# An antibody Fv against a colicin immunity domain-containing protein

The target is a colicin immunity domain-containing protein from Enterobacterales.

Target sequence: MCSKKVTTELLELIDNLISGNISATKFEDNYIVMWRIYRDFNAQNEIDNNTKIYIDRVFTAVDLYYSDPEIRDEYDFDEDNLLEEIIKIKNGWELLKNNK

Starting Fv, numbered sequentially along each chain: VH: QVQLVQSGAEVKKPGSSVKVSCKASGYSFTLSNYSWVRQAPGQGLEYLGIIILYNGKANYNEKFKGRVTITADKSTSTAYMELSSLRSEDTAVYYCARQRVVEKKNSENGNVWGQGTMVTVSS VL: DVVMTQSPLSLPVTLGQPASISCRSSQSYVDKYVDTDLYWFQQRPGQSPRRLIYKDTNRDSGVPDRFSGSGSGTDFTLKISRVEAEDVGVYYCMQDVENLQTFGQGTKLEIK

A model of the two together, with the target as the first chain:
Amino acid sequence: MCSKKVTTELLELIDNLISGNISATKFEDNYIVMWRIYRDFNAQNEIDNNTKIYIDRVFTAVDLYYSDPEIRDEYDFDEDNLLEEIIKIKNGWELLKNNK
Amino acid sequence: QVQLVQSGAEVKKPGSSVKVSCKASGYSFTLSNYSWVRQAPGQGLEYLGIIILYNGKANYNEKFKGRVTITADKSTSTAYMELSSLRSEDTAVYYCARQRVVEKKNSENGNVWGQGTMVTVSS
Amino acid sequence: DVVMTQSPLSLPVTLGQPASISCRSSQSYVDKYVDTDLYWFQQRPGQSPRRLIYKDTNRDSGVPDRFSGSGSGTDFTLKISRVEAEDVGVYYCMQDVENLQTFGQGTKLEIK
């Protein structure tokens, strides 16, 4: 019950970012907090492996994102890199869902 | 430089349909959402709907739901708005507008509007 | 059903003086997963609209710093610290809630 709610919130956060309903910084802050709850509840044990990978890859992309260009180096993400990467990750996840 | 170029003015009869195009150049087409807003002569701005380029889904102002269809063609970087069952009160300038999905501070092209397309509905 | 109410609808201002435009939303909006999406647009005579302010307080690139947005909840304000001749036009607030946009009715700014 709690693990399903945490997973649903992570998925909703991603969809809100892709739809333009949430800023990158607000997405970053909420995703990181919720992902840590997800990890600490072992919610990954209650979902399919493809969705687990999806959630974890989005976390990795968020970890590369820096809103301040002054601290960003050449391999870090700006807002466009973050959005492109998350879209790519979601497209891969959708393909796996549809083929199963 | 980001630009939106809309199709030319149209004169339509009541009961017919109109389809307005909006060709985008510059910023990535799929990193933006495209909205449609109209303005009747001497009146304010009225929202019709928006297309989310990522998934191709449109959201509509309920006032126009059932008459308006918003689509996009990623291969030509063109958004479309089609309004059916036209009435004289649909006479307006129709604008497309592009905005970034994720806003970026000090970005030059966060929101861009087309030049407008005059649609006149008369018998 | 969000209703956006602007005041005043007509705003004559002396050059160099401040101007203030209010916008009230019929619904209070606060969501941890959705930003406060209050926008301000300017439409000069004969031109397409131009966004000035996004997400309540952020100026778009190229917008002079004499323009500022503020407010929260249901009450929002666009301020022009010193009105210039190029500021003539109609100003619209717009609230965007999950990609459903509602414009105010507009405020016509004129030079006295």
């Amino acid at each position: 019950m709690c693990s399903k709610k945490v997973t649903t919130e992570l998925l909703e956060l991603i969809d809100n970012l892709i739809s333009g309903n949430i800023s990158a910084t607000k997405f970053e802050d909420n995703y990181i907090v919720m992902w840590r709850i997800y990890r600490d509840f072992n919610a990954q044990n209650e979902i399919d492996n493809n969705t687990k990978i999806y959630i974890d890859r989005v976390f990795t992309a968020v970890d590369l994102y820096y809103s301040d260009p002054e601290i960003r180096d050449e391999y870090d993400f700006d807002e466009d890199n973050l959005l492109e990467e998350i879209i790519k990750i979601k497209n891969g996840w959708e393909l796996l869902k549809n083929n199963k | 430089q980001v630009q939106l170029v809309q199709s030319g003015a149209e004169v339509k009869k009541p009961g017919s349909s109109v389809k307005v195009s909006c060709k985008a150049s510059g910023y990535s087409f799929t990193l933006s959402n495209y909205s449609w807003v109209r303005q009747a002569p001497g009146q304010g701005l009225e929202y019709l709907g928006i297309i989310i380029l990522y998934n191709g889904k449109a959201n509509y102002n309920e006032k126009f739901k059932g008459r308006v269809t918003i689509t996009a063609d990623k291969s030509t970087s063109t958004a479309y708005m089609e309004l059916s069952s036209l009435r004289s009160e649909d006479t307006a300038v129709y604008y497309c507008a592009r905005q970034r999905v994720v806003e970026k501070k000090n970005s030059e092209n966060g929101n861009v509007w087309g030049q407008g397309t005059m649609v006149t509905v008369s018998s | 059903d969000v209703v956006m109410t602007q005041s005043p609808l007509s705003l004559p201002v002396t050059l160099g003086q401040p101007a203030s435009i209010s916008c009230r939303s019929s619904q209070s909006y606060v969501d941890k997963y959705v930003d406060t999406d209050l926008y301000w647009f300017q439409q000069r005579p004969g031109q397409s609209p131009r966004r000035l302010i996004y997400k309540d307080t952020n100026r778009d690139s190229g917008v002079p710093d004499r323009f500022s947005g503020s407010g929260s909840g249901t009450d929002f304000t666009l301020k022009i610290s010193r009105v210039e001749a190029e500021d003539v036009g109609v100003y619209y607030c717009m609230q965007d809630v999950e990609n459903l946009q509602t414009f105010g009715q507009g405020t016509k700014l004129e030079i006295k």

Every structure and every verdict on binding here is computed, with no experiment behind it.

## CDR-L1 and CDR-H3

What happens with asparagine in place of light Tyr33, in CDR-L1? The variant is predicted to bind far more weakly, so the starting design remains the parent sequence, the one on which the next trial builds. The tyrosine hydrogen-bonds to target Glu9 and lies against target Glu9, Leu13 and Asn30, all in helices. With asparagine, the model cannot place the Fv reliably. A short amide probably lacks the reach and surface of the ring.

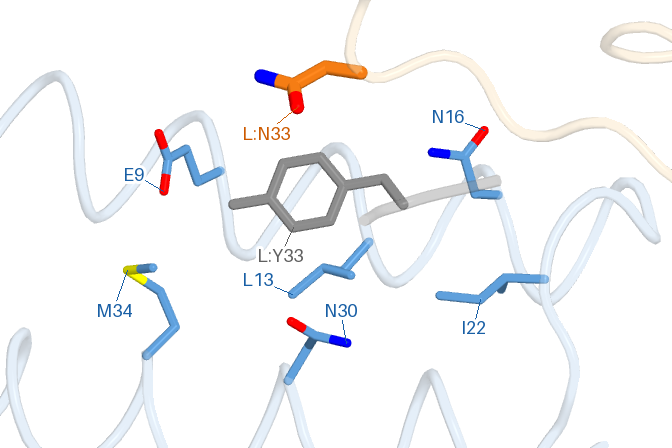
Asparagine (orange) in place of light Tyr33 (gray), overlaid on the parent's pose, with target residues including Glu9, Leu13 and Asn30 in blue. These views use one predicted model apiece and draw its polar contacts as dashes; the description keeps to bonds found in a majority of the models.

How does isoleucine fare in place of heavy Arg100, in CDR-H3? It is inferior by the score and is dropped. Arginine forms a salt bridge with target Asp80, which isoleucine only grazes. Heavy Lys104 picks up a bridge to that aspartate, but packing is lost elsewhere, including that of heavy Tyr54 on target Ile87. The rearrangement apparently cannot make up for the missing charge.

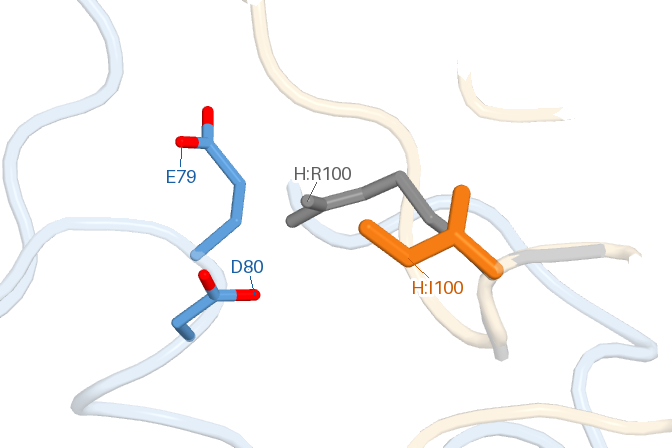
Isoleucine in place of heavy Arg100, with target Glu79 and Asp80.

## The light-chain loops

What does valine do in place of light Lys55, in CDR-L2? Predicted binding is about the same, and the parent sequence stays. Lysine just brushes target Gly20, and valine makes no lasting contact. Although light Tyr33 and Val34 lose some packing, this position seems to contribute little.

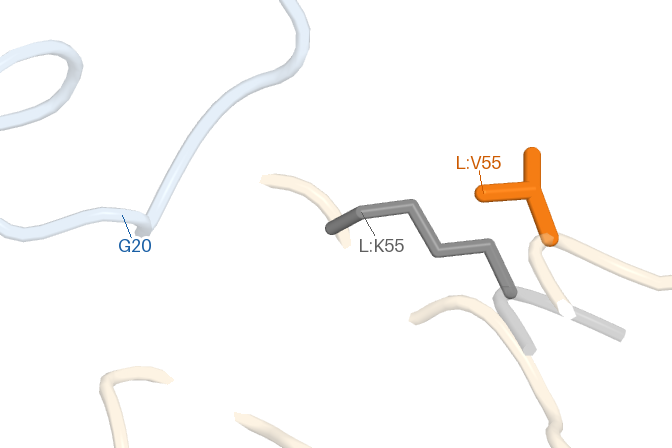
Valine in place of light Lys55, with target Gly20.

What follows from serine in place of light Asp35, in CDR-L1? This variant is expected to be a weaker binder and is set aside. The aspartate holds a target loop, with a backbone-to-backbone hydrogen bond to Asn21, packing against Ile22 and a hydrogen bond to the backbone of Ser23. It also forms a salt bridge with target Lys26. Serine retains only a faint touch on that lysine, which suggests that the carboxylate anchors the whole arrangement.

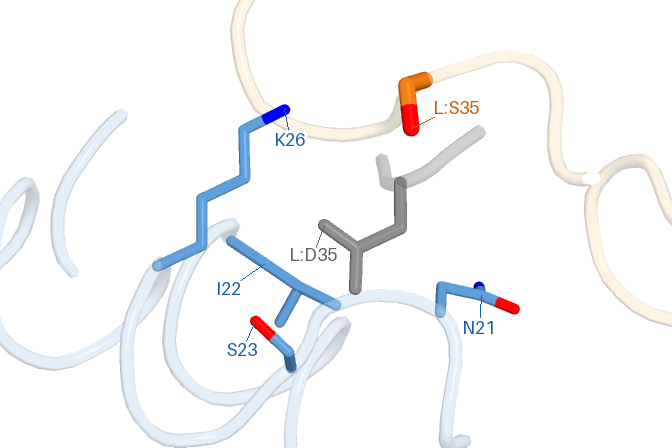
Serine in place of light Asp35, with target Asn21, Ile22, Ser23 and Lys26.

What about lysine in place of light Glu98, in CDR-L3? By the model, the Fv is far less likely to bind, so glutamate stays. The glutamate has no steady contact with the target, and the variant has no dependable pose, so contacts do not explain the result. Reversing the charge may disturb the local electrostatics.

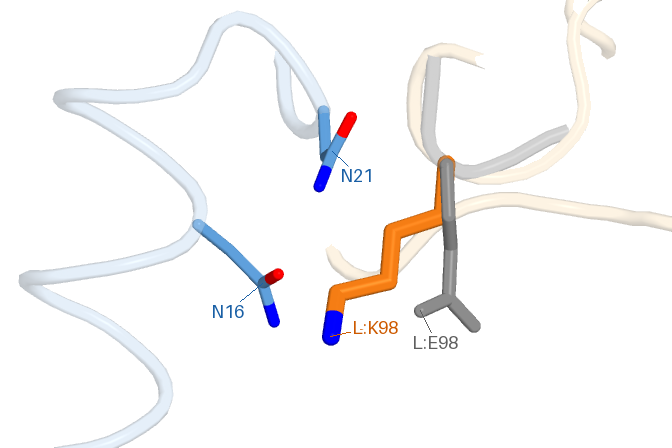
Lysine in place of light Glu98, overlaid on the parent's pose, with target Asn16 and Asn21.

How does histidine do in place of light Tyr33? It is far inferior by the score and is discarded. No convincing complex emerges, whereas tyrosine reaches target Glu9, Leu13 and Asn30. Histidine is aromatic and can hydrogen-bond, but like asparagine it is shorter and more polar, so tyrosine's length and broad ring may both matter.

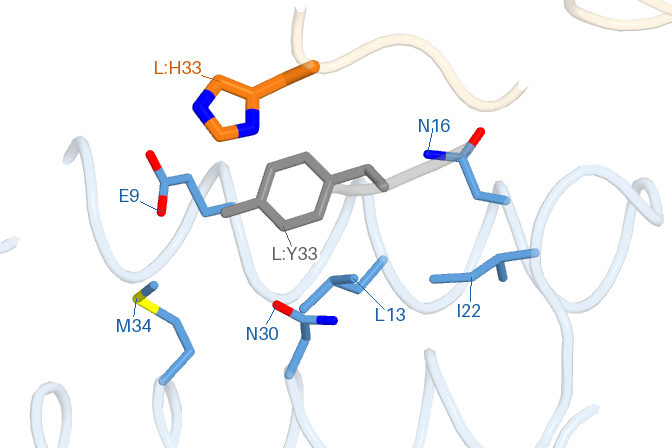
Histidine in place of light Tyr33, overlaid on the parent's pose, with target Glu9, Leu13 and Asn30.

And histidine in place of light Glu98? The design is about as likely to bind as before, by the model, and the substitution is not kept. Histidine skims target Asn21 where glutamate has no stable partner, while light Asp35 loses its packing on target Ile22. The negative charge thus seems dispensable, and lysine's trouble may be its full positive charge or its length.

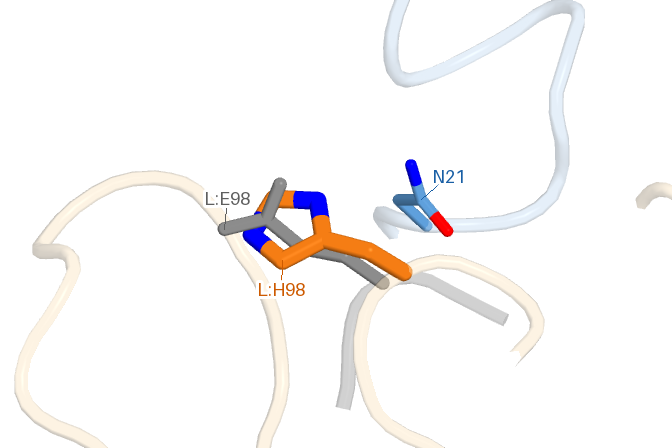
Histidine in place of light Glu98, with target Asn21.

What comes of lysine in place of light Asp35? The variant is expected to be a much weaker binder, and aspartate is retained. The model settles on no trustworthy pose. Where serine merely removes the charge that pairs with target Lys26, lysine reverses it, and the likely repulsion would account for the larger loss.

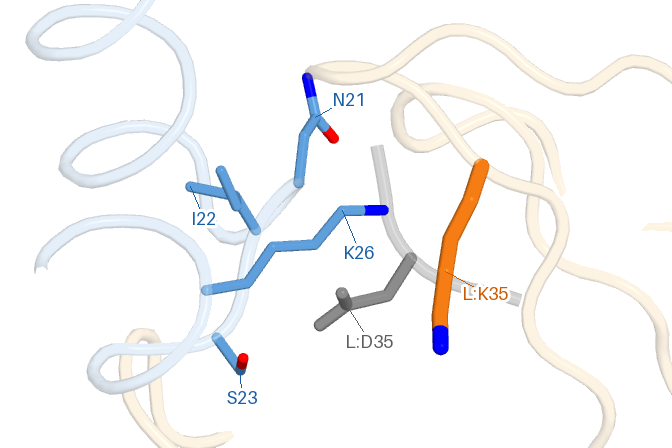
Lysine in place of light Asp35, overlaid on the parent's pose, with target Asn21, Ile22, Ser23 and Lys26.

## Along the target's helices

What is the effect of glutamate in place of heavy Tyr54, in CDR-H2? The Fv is predicted to bind far more weakly, and the parent sequence stands. Tyrosine rests on target Ile18 and Ile87, while the variant cannot be positioned with confidence. A carboxylate probably pays heavily for shedding water against these hydrophobic side chains.

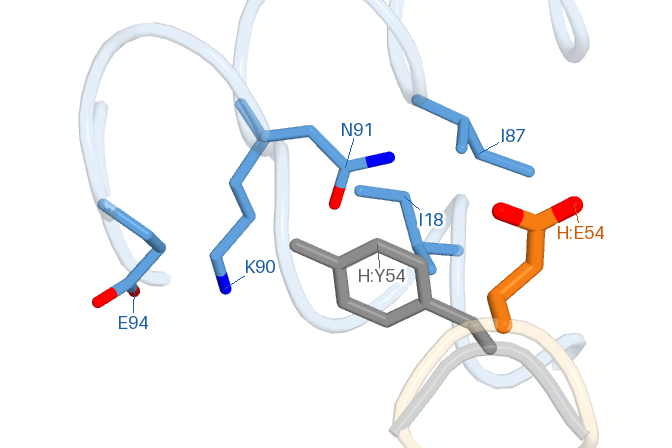
Glutamate in place of heavy Tyr54, overlaid on the parent's pose, with target Ile18 and Ile87.

How does the design respond to asparagine in place of light Lys32, in CDR-L1? It is roughly level by the score, so lysine remains. Glancing contacts with target Glu9 and Lys26 give way to a backbone hydrogen bond to target Asn30. Heavy Ile52 gains packing on target Ser19, while light Val34 loses it on target Asn21. These changes may simply cancel.

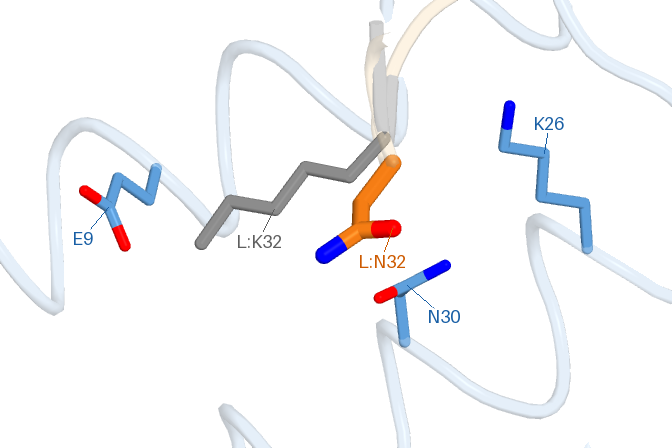
Asparagine in place of light Lys32, with target Glu9, Lys26 and Asn30.

## The heavy-chain loops

What happens with tyrosine in place of heavy Lys104, in CDR-H3? Binding is much less likely, by the model, and the substitution is rejected. Lysine forms a salt bridge with target Asp78, whereas the variant finds no reliable placement. A bulky, rigid ring may fit poorly against this acidic stretch.

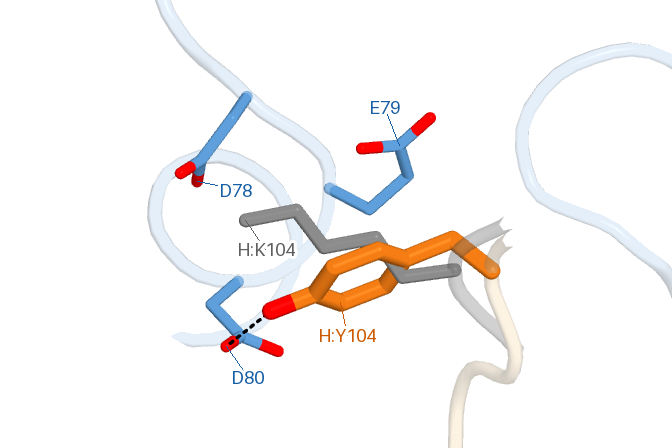
Tyrosine in place of heavy Lys104, with target Asp78, Glu79 and Asp80.

What does methionine do in place of heavy Tyr54? It is expected to give a weaker binder and is not carried forward. Methionine packs against target Ile18 and Ile87 just as tyrosine does, so the contacts leave the difference unexplained. Being hydrophobic does not appear to be enough.

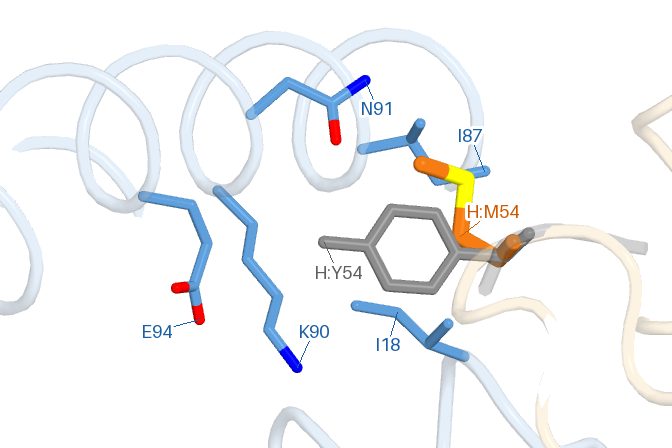
Methionine in place of heavy Tyr54, with target Ile18 and Ile87.

How does glycine fare in place of heavy Arg100? The variant is far inferior by the score, and arginine stays. Glycine has no side chain to pair with target Asp80, and the modelled complex is too uncertain to read. It may also loosen CDR-H3, which would explain why it costs more than isoleucine.

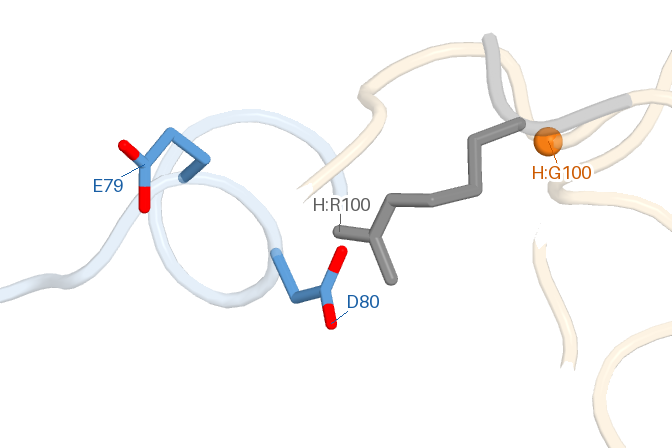
Glycine in place of heavy Arg100, with target Glu79 and Asp80.

What about threonine in place of heavy Tyr54? This design is predicted to bind more tightly and becomes the parent sequence. Threonine keeps the packing on target Ile18 and Ile87, adds target Leu83 and hydrogen-bonds to the backbone of target Ile18, although heavy Val101 loses its contact with that residue. Its compact shape seems to let a methyl group meet the hydrophobic patch while the hydroxyl finds the backbone, a pairing that tyrosine, methionine and glutamate do not provide.

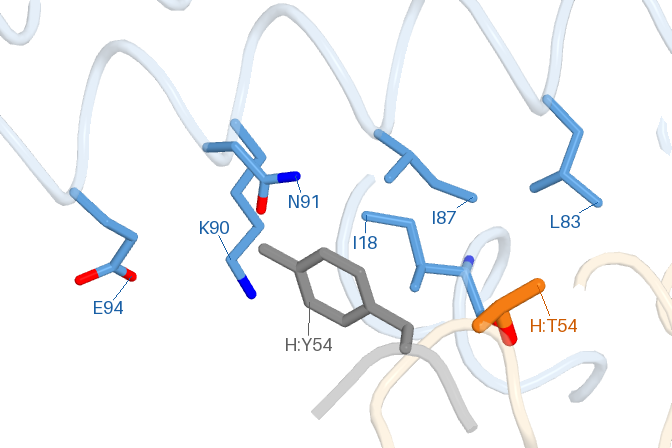
Threonine in place of heavy Tyr54, with target Ile18, Leu83 and Ile87.

What follows from glutamine in place of heavy Lys104? Predicted binding is essentially unchanged from the new parent sequence, which keeps its lysine. The salt bridge to target Asp78 is exchanged for hydrogen bonds to target Asp78 and Glu79, with packing on the latter preserved, and heavy Val102 loses touch with target Ala24. Unlike tyrosine, a flexible polar side chain can apparently stand in for the charge.

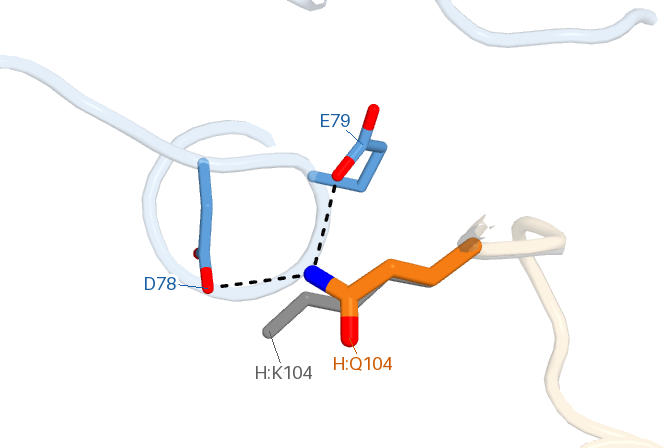
Glutamine in place of heavy Lys104, with target Asp78 and Glu79.

What comes of aspartate in place of heavy Tyr27, in CDR-H1? It is superior by the score and joins heavy Thr54 in the parent sequence. The tyrosine hydrogen-bonds to target Asp80 in the starting design but hardly reaches it going into this trial. Aspartate has no persistent target contact, so the contacts do not account for the gain.

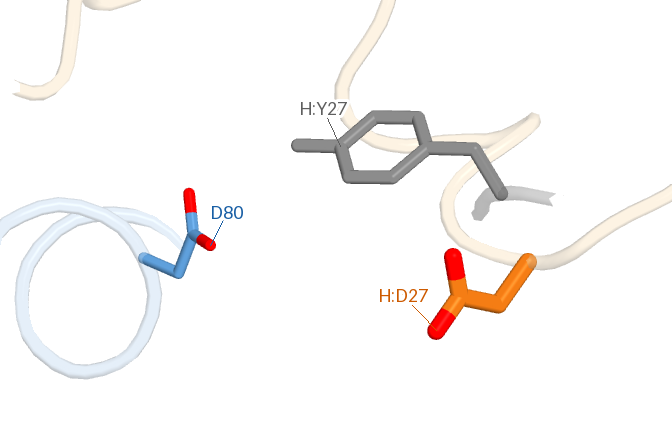
Aspartate in place of heavy Tyr27, with target Asp80.

How does leucine do in place of heavy Asn55, in CDR-H2? The variant is expected to be a far weaker binder and is dropped. Leucine packs against target Ile18 and Ser19, which asparagine only brushes, and heavy Asn33 and Val101 gain contacts there too. However, heavy Leu31, Thr54 and Val102 lose their packing on target Asp80, Leu83 and Leu17, respectively. The local gain may pull the heavy chain away from more valuable contacts.

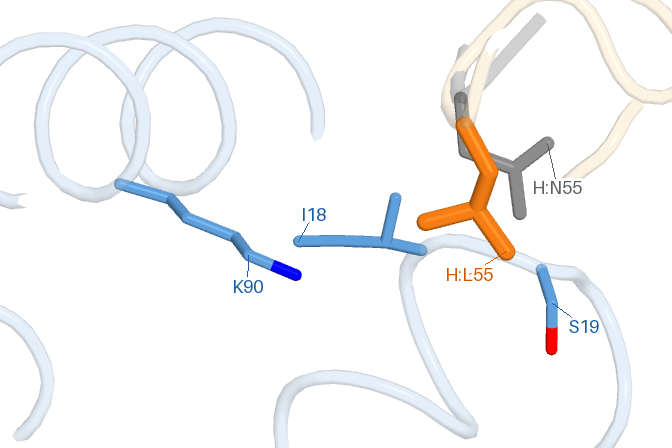
Leucine in place of heavy Asn55, with target Ile18, Ser19 and Lys90.

## The whole interface

The best design carries threonine in place of heavy Tyr54 and aspartate in place of heavy Tyr27. It is predicted to bind far more tightly than the starting design, with moderate confidence in the modelled interface.

Final sequence: VH: QVQLVQSGAEVKKPGSSVKVSCKASGDSFTLSNYSWVRQAPGQGLEYLGIIILTNGKANYNEKFKGRVTITADKSTSTAYMELSSLRSEDTAVYYCARQRVVEKKNSENGNVWGQGTMVTVSS VL: DVVMTQSPLSLPVTLGQPASISCRSSQSYVDKYVDTDLYWFQQRPGQSPRRLIYKDTNRDSGVPDRFSGSGSGTDFTLKISRVEAEDVGVYYCMQDVENLQTFGQGTKLEIK

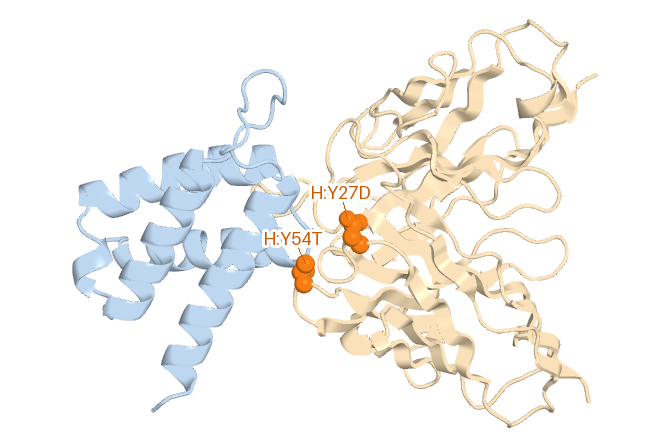
The final complex, with the target pale blue, the Fv pale orange and the substituted side chains, heavy Asp27 and Thr54, as orange spheres.

On the light chain, the predictions favor tyrosine at position 33, against target Glu9 and Leu13, and aspartate at 35, holding target Lys26 and the nearby loop. On the heavy chain, they favor arginine at 100 for target Asp80, and a flexible hydrogen-bond donor, lysine or glutamine, at 104 for target Asp78. The target's hydrophobic patch of Ile18, Leu83 and Ile87 suits a compact threonine at heavy 54, with heavy Leu31, Val101 and Val102 supplying further packing that no trial tests directly. Aspartate is preferred to tyrosine at heavy 27, for no evident reason.

The predictions disfavor shorter polar residues at light 33, loss of the charge at light 35 or heavy 100, lysine at light 35 or 98, glutamate or methionine at heavy 54, and tyrosine at heavy 104. They also disfavor leucine at heavy 55, where new packing comes with losses elsewhere.